# Minibinder design against a Bacteroidota transposase zinc-ribbon domain-containing protein

Target sequence (possibly one domain of the protein): MDIINIKGLIMEVVVKDKDNLISDKLLPDYFRMKKIFSKIPNNEFLKELFEDNDKCLEFIANIKWEYGFVCKKCGNTNYCEGKSPFSKRCTKCKHDESAIAHTVFHNCKFPINKAFYIAYHICNQKKQISSYEFARRLSIRQMTCWKFKTKIKNALDKIKELYPDEQKEIEKILNAAREDIKKKLRH

Starting 64-residue binder: DEEIERITERAKRVLKDGTADELEEVRRAFLRLALKVDPAQAEIARDAAFLLKILVRRQRRREQ

Here is the predicted structure of the unmutated complex.
Amino acid sequence: MDIINIKGLIMEVVVKDKDNLISDKLLPDYFRMKKIFSKIPNNEFLKELFEDNDKCLEFIANIKWEYGFVCKKCGNTNYCEGKSPFSKRCTKCKHDESAIAHTVFHNCKFPINKAFYIAYHICNQKKQISSYEFARRLSIRQMTCWKFKTKIKNALDKIKELYPDEQKEIEKILNAAREDIKKKLRH
Amino acid sequence: DEEIERITERAKRVLKDGTADELEEVRRAFLRLALKVDPAQAEIARDAAFLLKILVRRQRRREQ
Repeated sequence: MDIINIKGLIMEVVVKDKDNLISDKLLPDYFRMKKIFSKIPNNEFLKELFEDNDKCLEFIANIKWEYGFVCKKCGNTNYCEGKSPFSKRCTKCKHDESAIAHTVFHNCKFPINKAFYIAYHICNQKKQISSYEFARRLSIRQMTCWKFKTKIKNALDKIKELYPDEQKEIEKILNAAREDIKKKLRH
Repeated sequence: DEEIERITERAKRVLKDGTADELEEVRRAFLRLALKVDPAQAEIARDAAFLLKILVRRQRRREQ
């Protein structure tokens, strides 16, 4: 599809430019993560996501593809079951996309429910939780928690530096466009 | 449709040698497009607009 192709071209220019910063690739993934958190209906469901790796994977996949599948390679919208649980495979080019691909959980080597726990608390807590405390709570190695925590915090810090009021700016532009559409529909 | 083609063609030209203002105009065009297309395409358009913000900031620094 033309719009997927142009997004890919824009990304290539972002990555190739000498001013490229390591966190620039994480910006779309960060917004997807915020979308996933916003779809949690209550604290009981959140607790289930923290405790069940498969339920967490399913939730991530369902939110990532809630508006349909679009193959990152060729733009085809038809899919079949992929190789791993909750993955999707393009029926045209056979590219397989896992549930965590193109999210901040990409290439995560430890249980996704635990990675989800770390990401959620970093994004939504007033007080910082140390990597030692995450390790204690999750029964995983401190270095593993430190690496993932640092990845998320670096992305958040870079977003704040580059786009301090990005959410407000986007909302203003979208509201103006919505008002233009309403005026056209009245006529 | 014709609007998607128009925005895409302008984006390709502007990515090659556009000014910061031209990149910003394309960024805003993608945000407006996101309101007119199906939800899957809207997400892609918003991602494109966000990536273009990076390029706008880079280009403005070069122009100073």

All structures and binding effects described here were computed, not measured.

## Round 1: E5Q, Q41Y, R46A

Binder E5, in helix 1, sat near the like-charged target D2. In helix 3, Q41 grazed target I3 and R46 had no consistent partner. The predicted effect on affinity was strongly beneficial, and all three swaps were carried forward.

Y41 packed against target V70 and hydrogen-bonded to the G75 backbone, A46 met target L174, and Q5 only brushed target D2. Added packing and relief of charge repulsion probably outweighed salt bridges lost elsewhere, though no swap was tested alone.

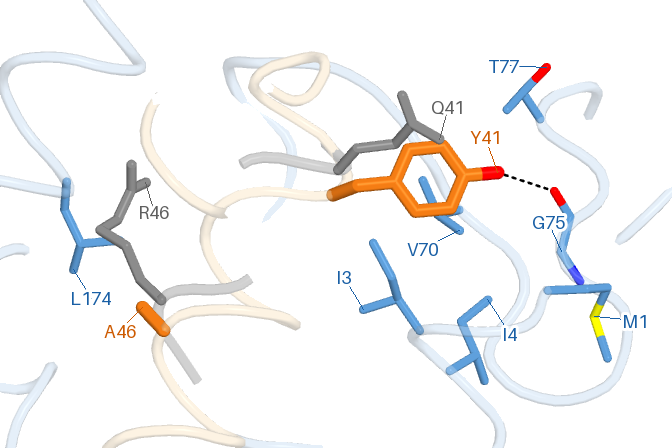
Q41Y and R46A near target I3, V70, G75 and L174, with old side chains gray, new ones orange and target residues blue. Only one of the repeated predictions is pictured each time, with dashes for its possible hydrogen bonds; some don't hold up in repeat predictions, and the text doesn't count them.

## Round 2: E2R, I44E

Binder E2 made no lasting contact, while I44, in helix 3, lay against target I3, I4 and K7. Following these swaps, the complex was predicted to be much more stable, and this became the best design so far.

E44 still packed against target I4 and formed salt bridges with target K7 and K72. An acid between these lysines is the likelier explanation, since R2 found no steady partner, but the swaps were not separated.

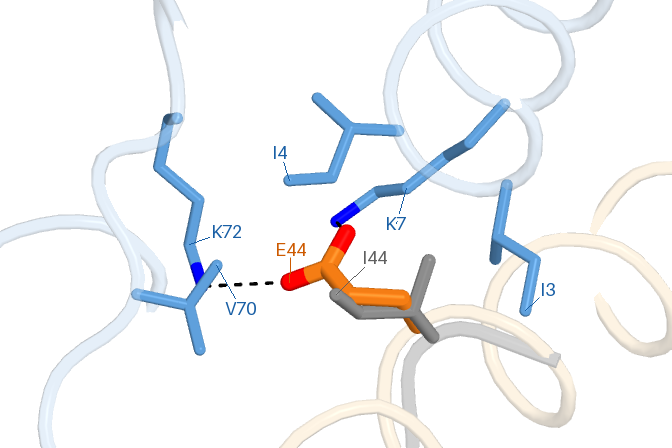
I44E among target I3, I4, K7, V70 and K72.

## Round 3: L51M, L55M

In helix 3, binder L51 touched target I10, M11, V14 and P28, and L55 touched target V13 and V14. The variant was a large predicted regression from the best design so far and was dropped.

M51 lost target I10, while M55 kept the same partners. Flexible methionine may fill this hydrophobic surface less snugly than branched leucine, although the small contact changes hardly explain so large a drop.

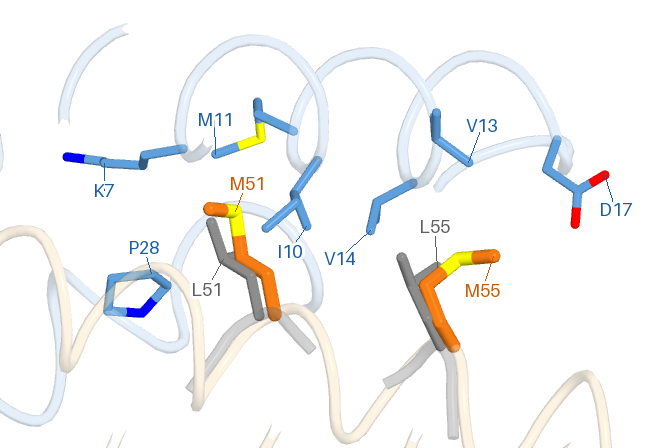
L51M and L55M beside target I10, M11, V13, V14 and P28.

## Round 4: Q5S, E44K, D47E

Binder Q5 skimmed target D2, and E44 paired with target K7 and K72. D47, a turn along helix 3, touched target P28 and formed salt bridges with target K7 and R32. As a result of the swaps, much predicted affinity was lost, and they were discarded.

The variant could not be placed reliably on the target. K44 would put a positive charge between lysines, a likely source of repulsion, and the longer E47 may also have fitted poorly.

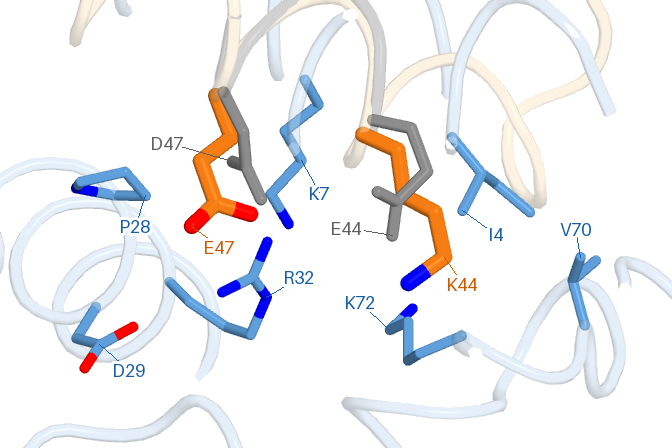
E44K and D47E, laid onto the earlier design's pose, near target K7, P28, R32 and K72.

## Round 5: K53N, R57N

Both positions lie in helix 3. Binder K53 rested on target L162 and Y163 and paired with target E166, while R57 touched target L162 and paired with target E161. The swaps were predicted to weaken binding sharply and were not kept.

N53 touched only target E166, and N57 had no regular contact. Short, neutral asparagine apparently could replace neither the charge nor the reach of the basic residues.

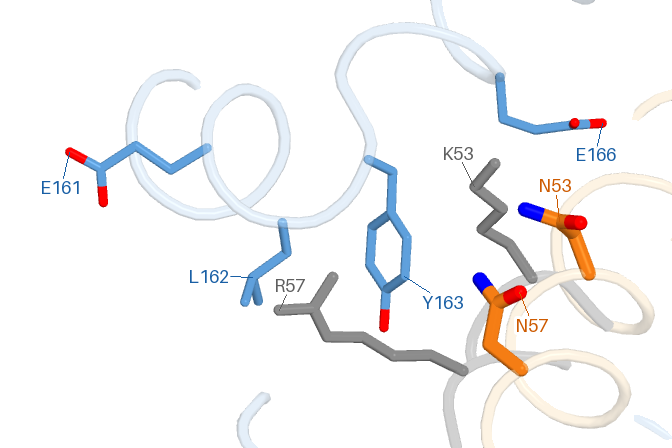
K53N and R57N with target E161, L162, Y163 and E166.

## Round 6: A42D, E44R

Binder A42, early in helix 3, just reached target A177, and E44 bridged target K7 and K72. The variant showed a large loss in predicted affinity and was set aside.

No dependable binding arrangement emerged. As with lysine, a positive charge at position 44 was probably repelled, though D42 may have contributed.

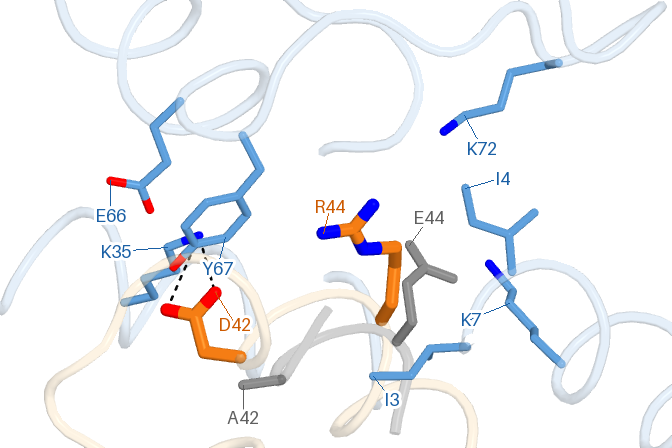
E44R and A42D with target K7, K35, E66, Y67 and K72.

## Round 7: T8I, F50W, L55W

Binder T8, in helix 1, touched target D2 and I6. F50 nestled among target L27, P28, F31 and I170, with a backbone hydrogen bond to target Y163, and L55 covered target V13 and V14. The predicted effect on affinity was strongly detrimental, so none was retained.

The modelled placement was uncertain. Each swap added bulk at an occupied site, making crowding plausible, but no single culprit could be identified.

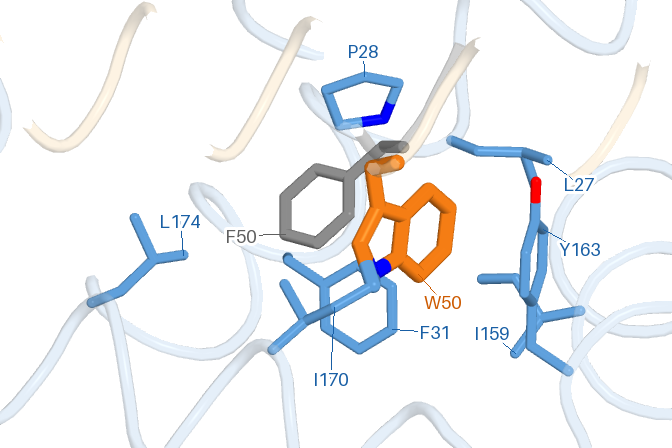
F50W among target L27, P28, F31, Y163 and I170.

## Round 8: T8V, D38V, A42S

Binder T8 lay against target D2 and I6. D38, in the loop before helix 3, grazed target K184, and A42 grazed target A177. Following the swaps, the modelled complex was far less stable, and the best design so far stood.

V8 kept its partners, V38 and S42 had no steady ones, and binder L33 lost target I3. Removing an acid near target K184 may have mattered, but these modest changes leave the result largely unexplained.

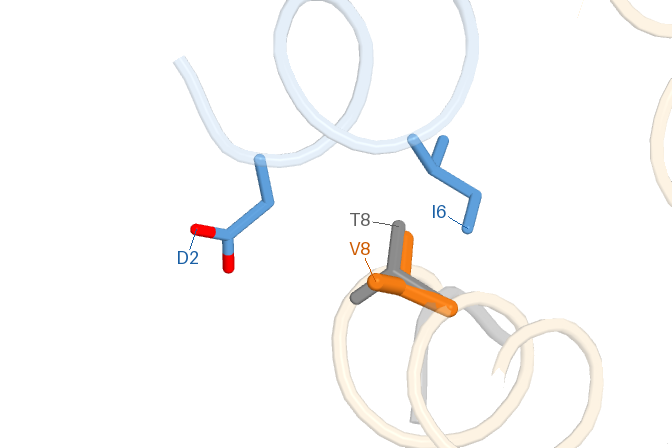
T8V beside target D2 and I6.

## Round 9: Q5K, I54L

Binder Q5 lightly touched target D2, and I54, in helix 3, packed against target D24 and L27. Predicted binding fell far below that of the best design so far, and the variant was dropped.

K5 still only brushed target D2, while L54 added target V14 and L162. However, binder R58 lost its packing and backbone hydrogen bond with target V14, and R57 no longer packed against target E161. Leucine may have gained contacts at its neighbours' expense.

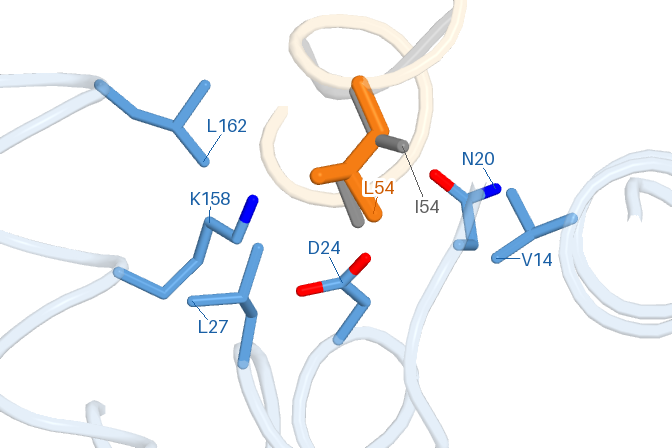
I54L near target V14, D24, L27 and L162.

## Round 10: L15M, E44Q

Binder L15, in helix 1, lay on target L9 and I10, and E44 paired with target K7 and K72. As a result of the swaps, predicted affinity dropped steeply, and neither was kept.

The binder had no convincing position on the target. Glutamine has glutamate's length without its charge, suggesting that the salt bridges mattered, although M15 could share the blame.

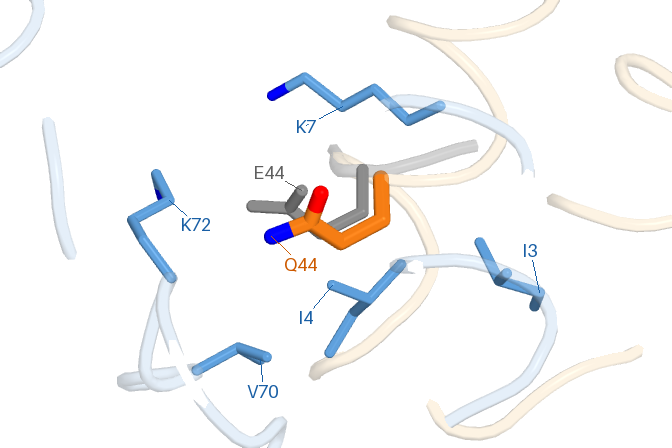
E44Q with target I4, K7, V70 and K72.

## Round 11: F50S, L52Y, R58H

In helix 3, binder F50 sat among target L27, P28, F31 and I170, and L52 touched target I10. R58 formed salt bridges with target D17 and D24 and hydrogen-bonded to the target V14 backbone. The swaps were predicted to weaken binding greatly and were discarded.

The model gave no trustworthy complex. Serine probably left a hydrophobic site unfilled, histidine lacks arginine's reach and dependable charge, and tyrosine may have been too bulky.

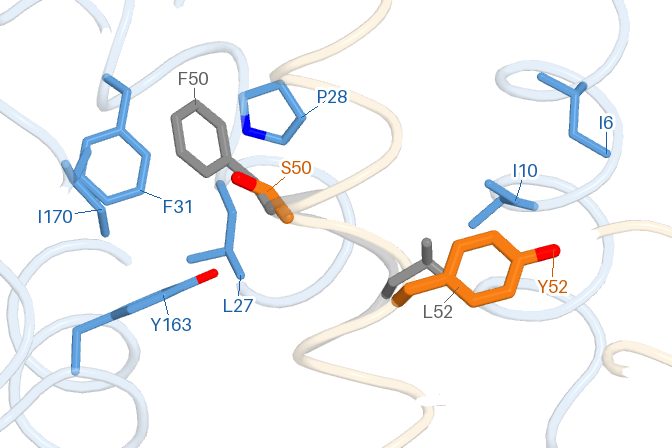
F50S and L52Y, laid onto the earlier design's pose, near target I10, L27, F31 and I170.

## Round 12: T8I, R58Y

Binder T8 touched target D2 and I6, while R58 engaged target V14, D17 and D24. This variant showed a large predicted loss in affinity and was not pursued.

Its placement was unreliable. Tyrosine cannot form arginine's salt bridges, which offers one explanation, but T8I was also present in round 7 and may itself have been costly.

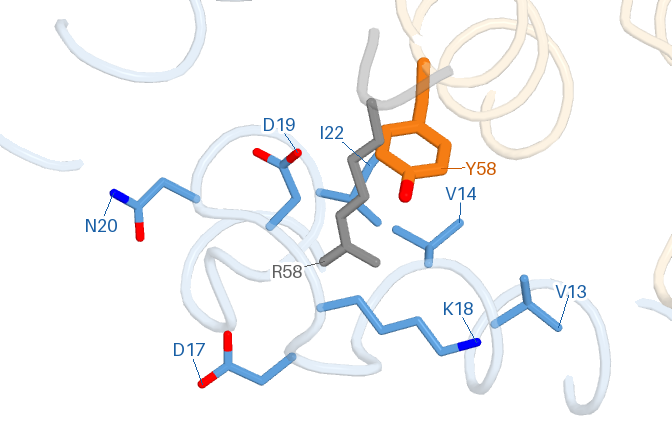
R58Y near target V14, D17, D19 and N20.

## Round 13: P39E, E44D

Binder P39, in the loop before helix 3, packed against target Y67 and I181, and E44 reached target K7 and K72. The predicted effect on affinity was heavily detrimental, and both swaps were dropped.

No clear binding mode was found. Aspartate kept the charge but may have been too short to span the lysines. Replacing proline could equally have loosened the loop and its packing.

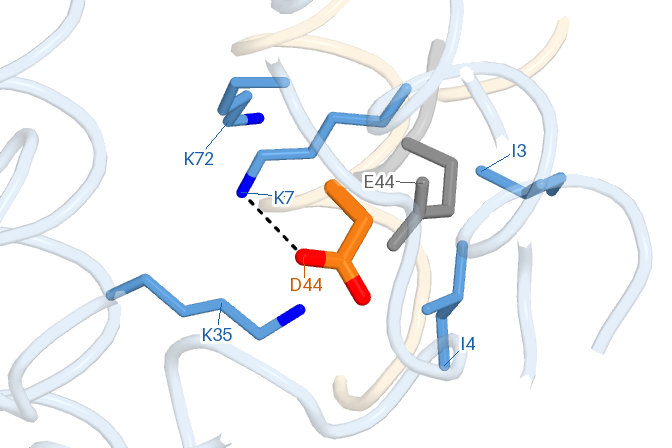
E44D with target I4, K7, K35 and K72.

## Round 14: L33F, E44M

Binder L33, in helix 2, touched target I3, and E44 packed against target I4 while pairing with target K7 and K72. Following the swaps, the complex was predicted to be much less stable, so they were not adopted.

F33 had no lasting contact. M44 packed against target I3, I4 and V70 but formed no salt bridge. As with the original isoleucine, hydrophobic contact here seemed a poorer match than glutamate's charge pairing.

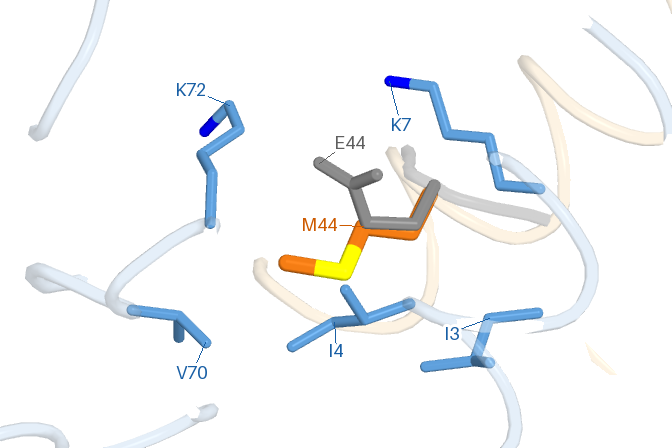
E44M among target I3, I4, K7, V70 and K72.

## Round 15: A11I, L35I, R58N

Binder A11, in helix 1, touched target I6, and L35, in helix 2, touched target I173. R58 engaged target V14, D17 and D24. The variant was a major predicted step back from the best design so far and was discarded.

I11 stayed on target I6, I35 shifted to target A176, and N58 touched target D19 and hydrogen-bonded to target N20. The lost salt bridges probably hurt, though binder contacts with target D2 and I3 also changed.

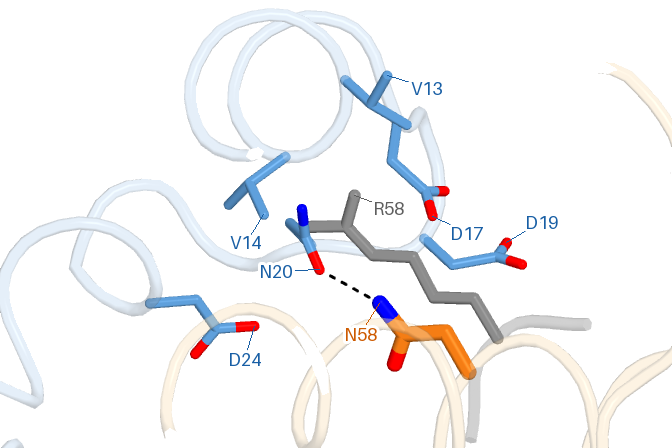
R58N near target V14, D17, D19, N20 and D24.

## The resulting design

The best design overall came from round 2 and carried E2R, E5Q, Q41Y, I44E and R46A. It was predicted to bind far better than the start, with a confidently modelled interface.

Final sequence: DREIQRITERAKRVLKDGTADELEEVRRAFLRLALKVDPAYAEEAADAAFLLKILVRRQRRREQ

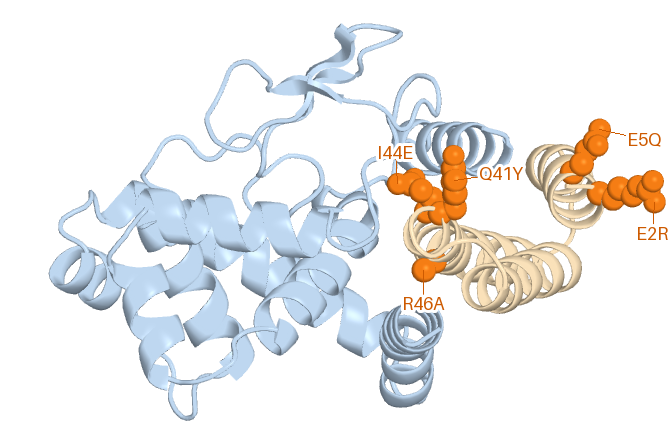
The final complex, with the target pale blue, the binder pale orange and side chains differing from the start as orange spheres.

## What the target wants from a binder

The predictions favored a hydrophobic core flanked by matched charges, mostly on binder helix 3. Because swaps always came in groups, preferences at single positions remain inferences.

The favored core had phenylalanine at binder position 50 against target L27, P28, F31 and I170, with branched aliphatic residues at 51, 52, 54 and 55 covering target I10, M11, V13, V14 and L27. Binder T8, A11 and L15 lay along target I6, L9 and I10, while P39 and Y41 reached target Y67 and V70, respectively.

Acids at binder positions 43, 44 and 47 suited target K7, R32, K35 and K72, with glutamate preferred at 44. Long basic side chains at 53, 57 and 58 suited target E166, E161 and the D17/D24 pair, respectively.

The predictions argued against positive charge at 44, removing those basic residues, and greatly enlarging or shrinking core side chains. Even variants with conservative hydrophobic swaps fared poorly, so a close fit appeared to matter more than extra contacts.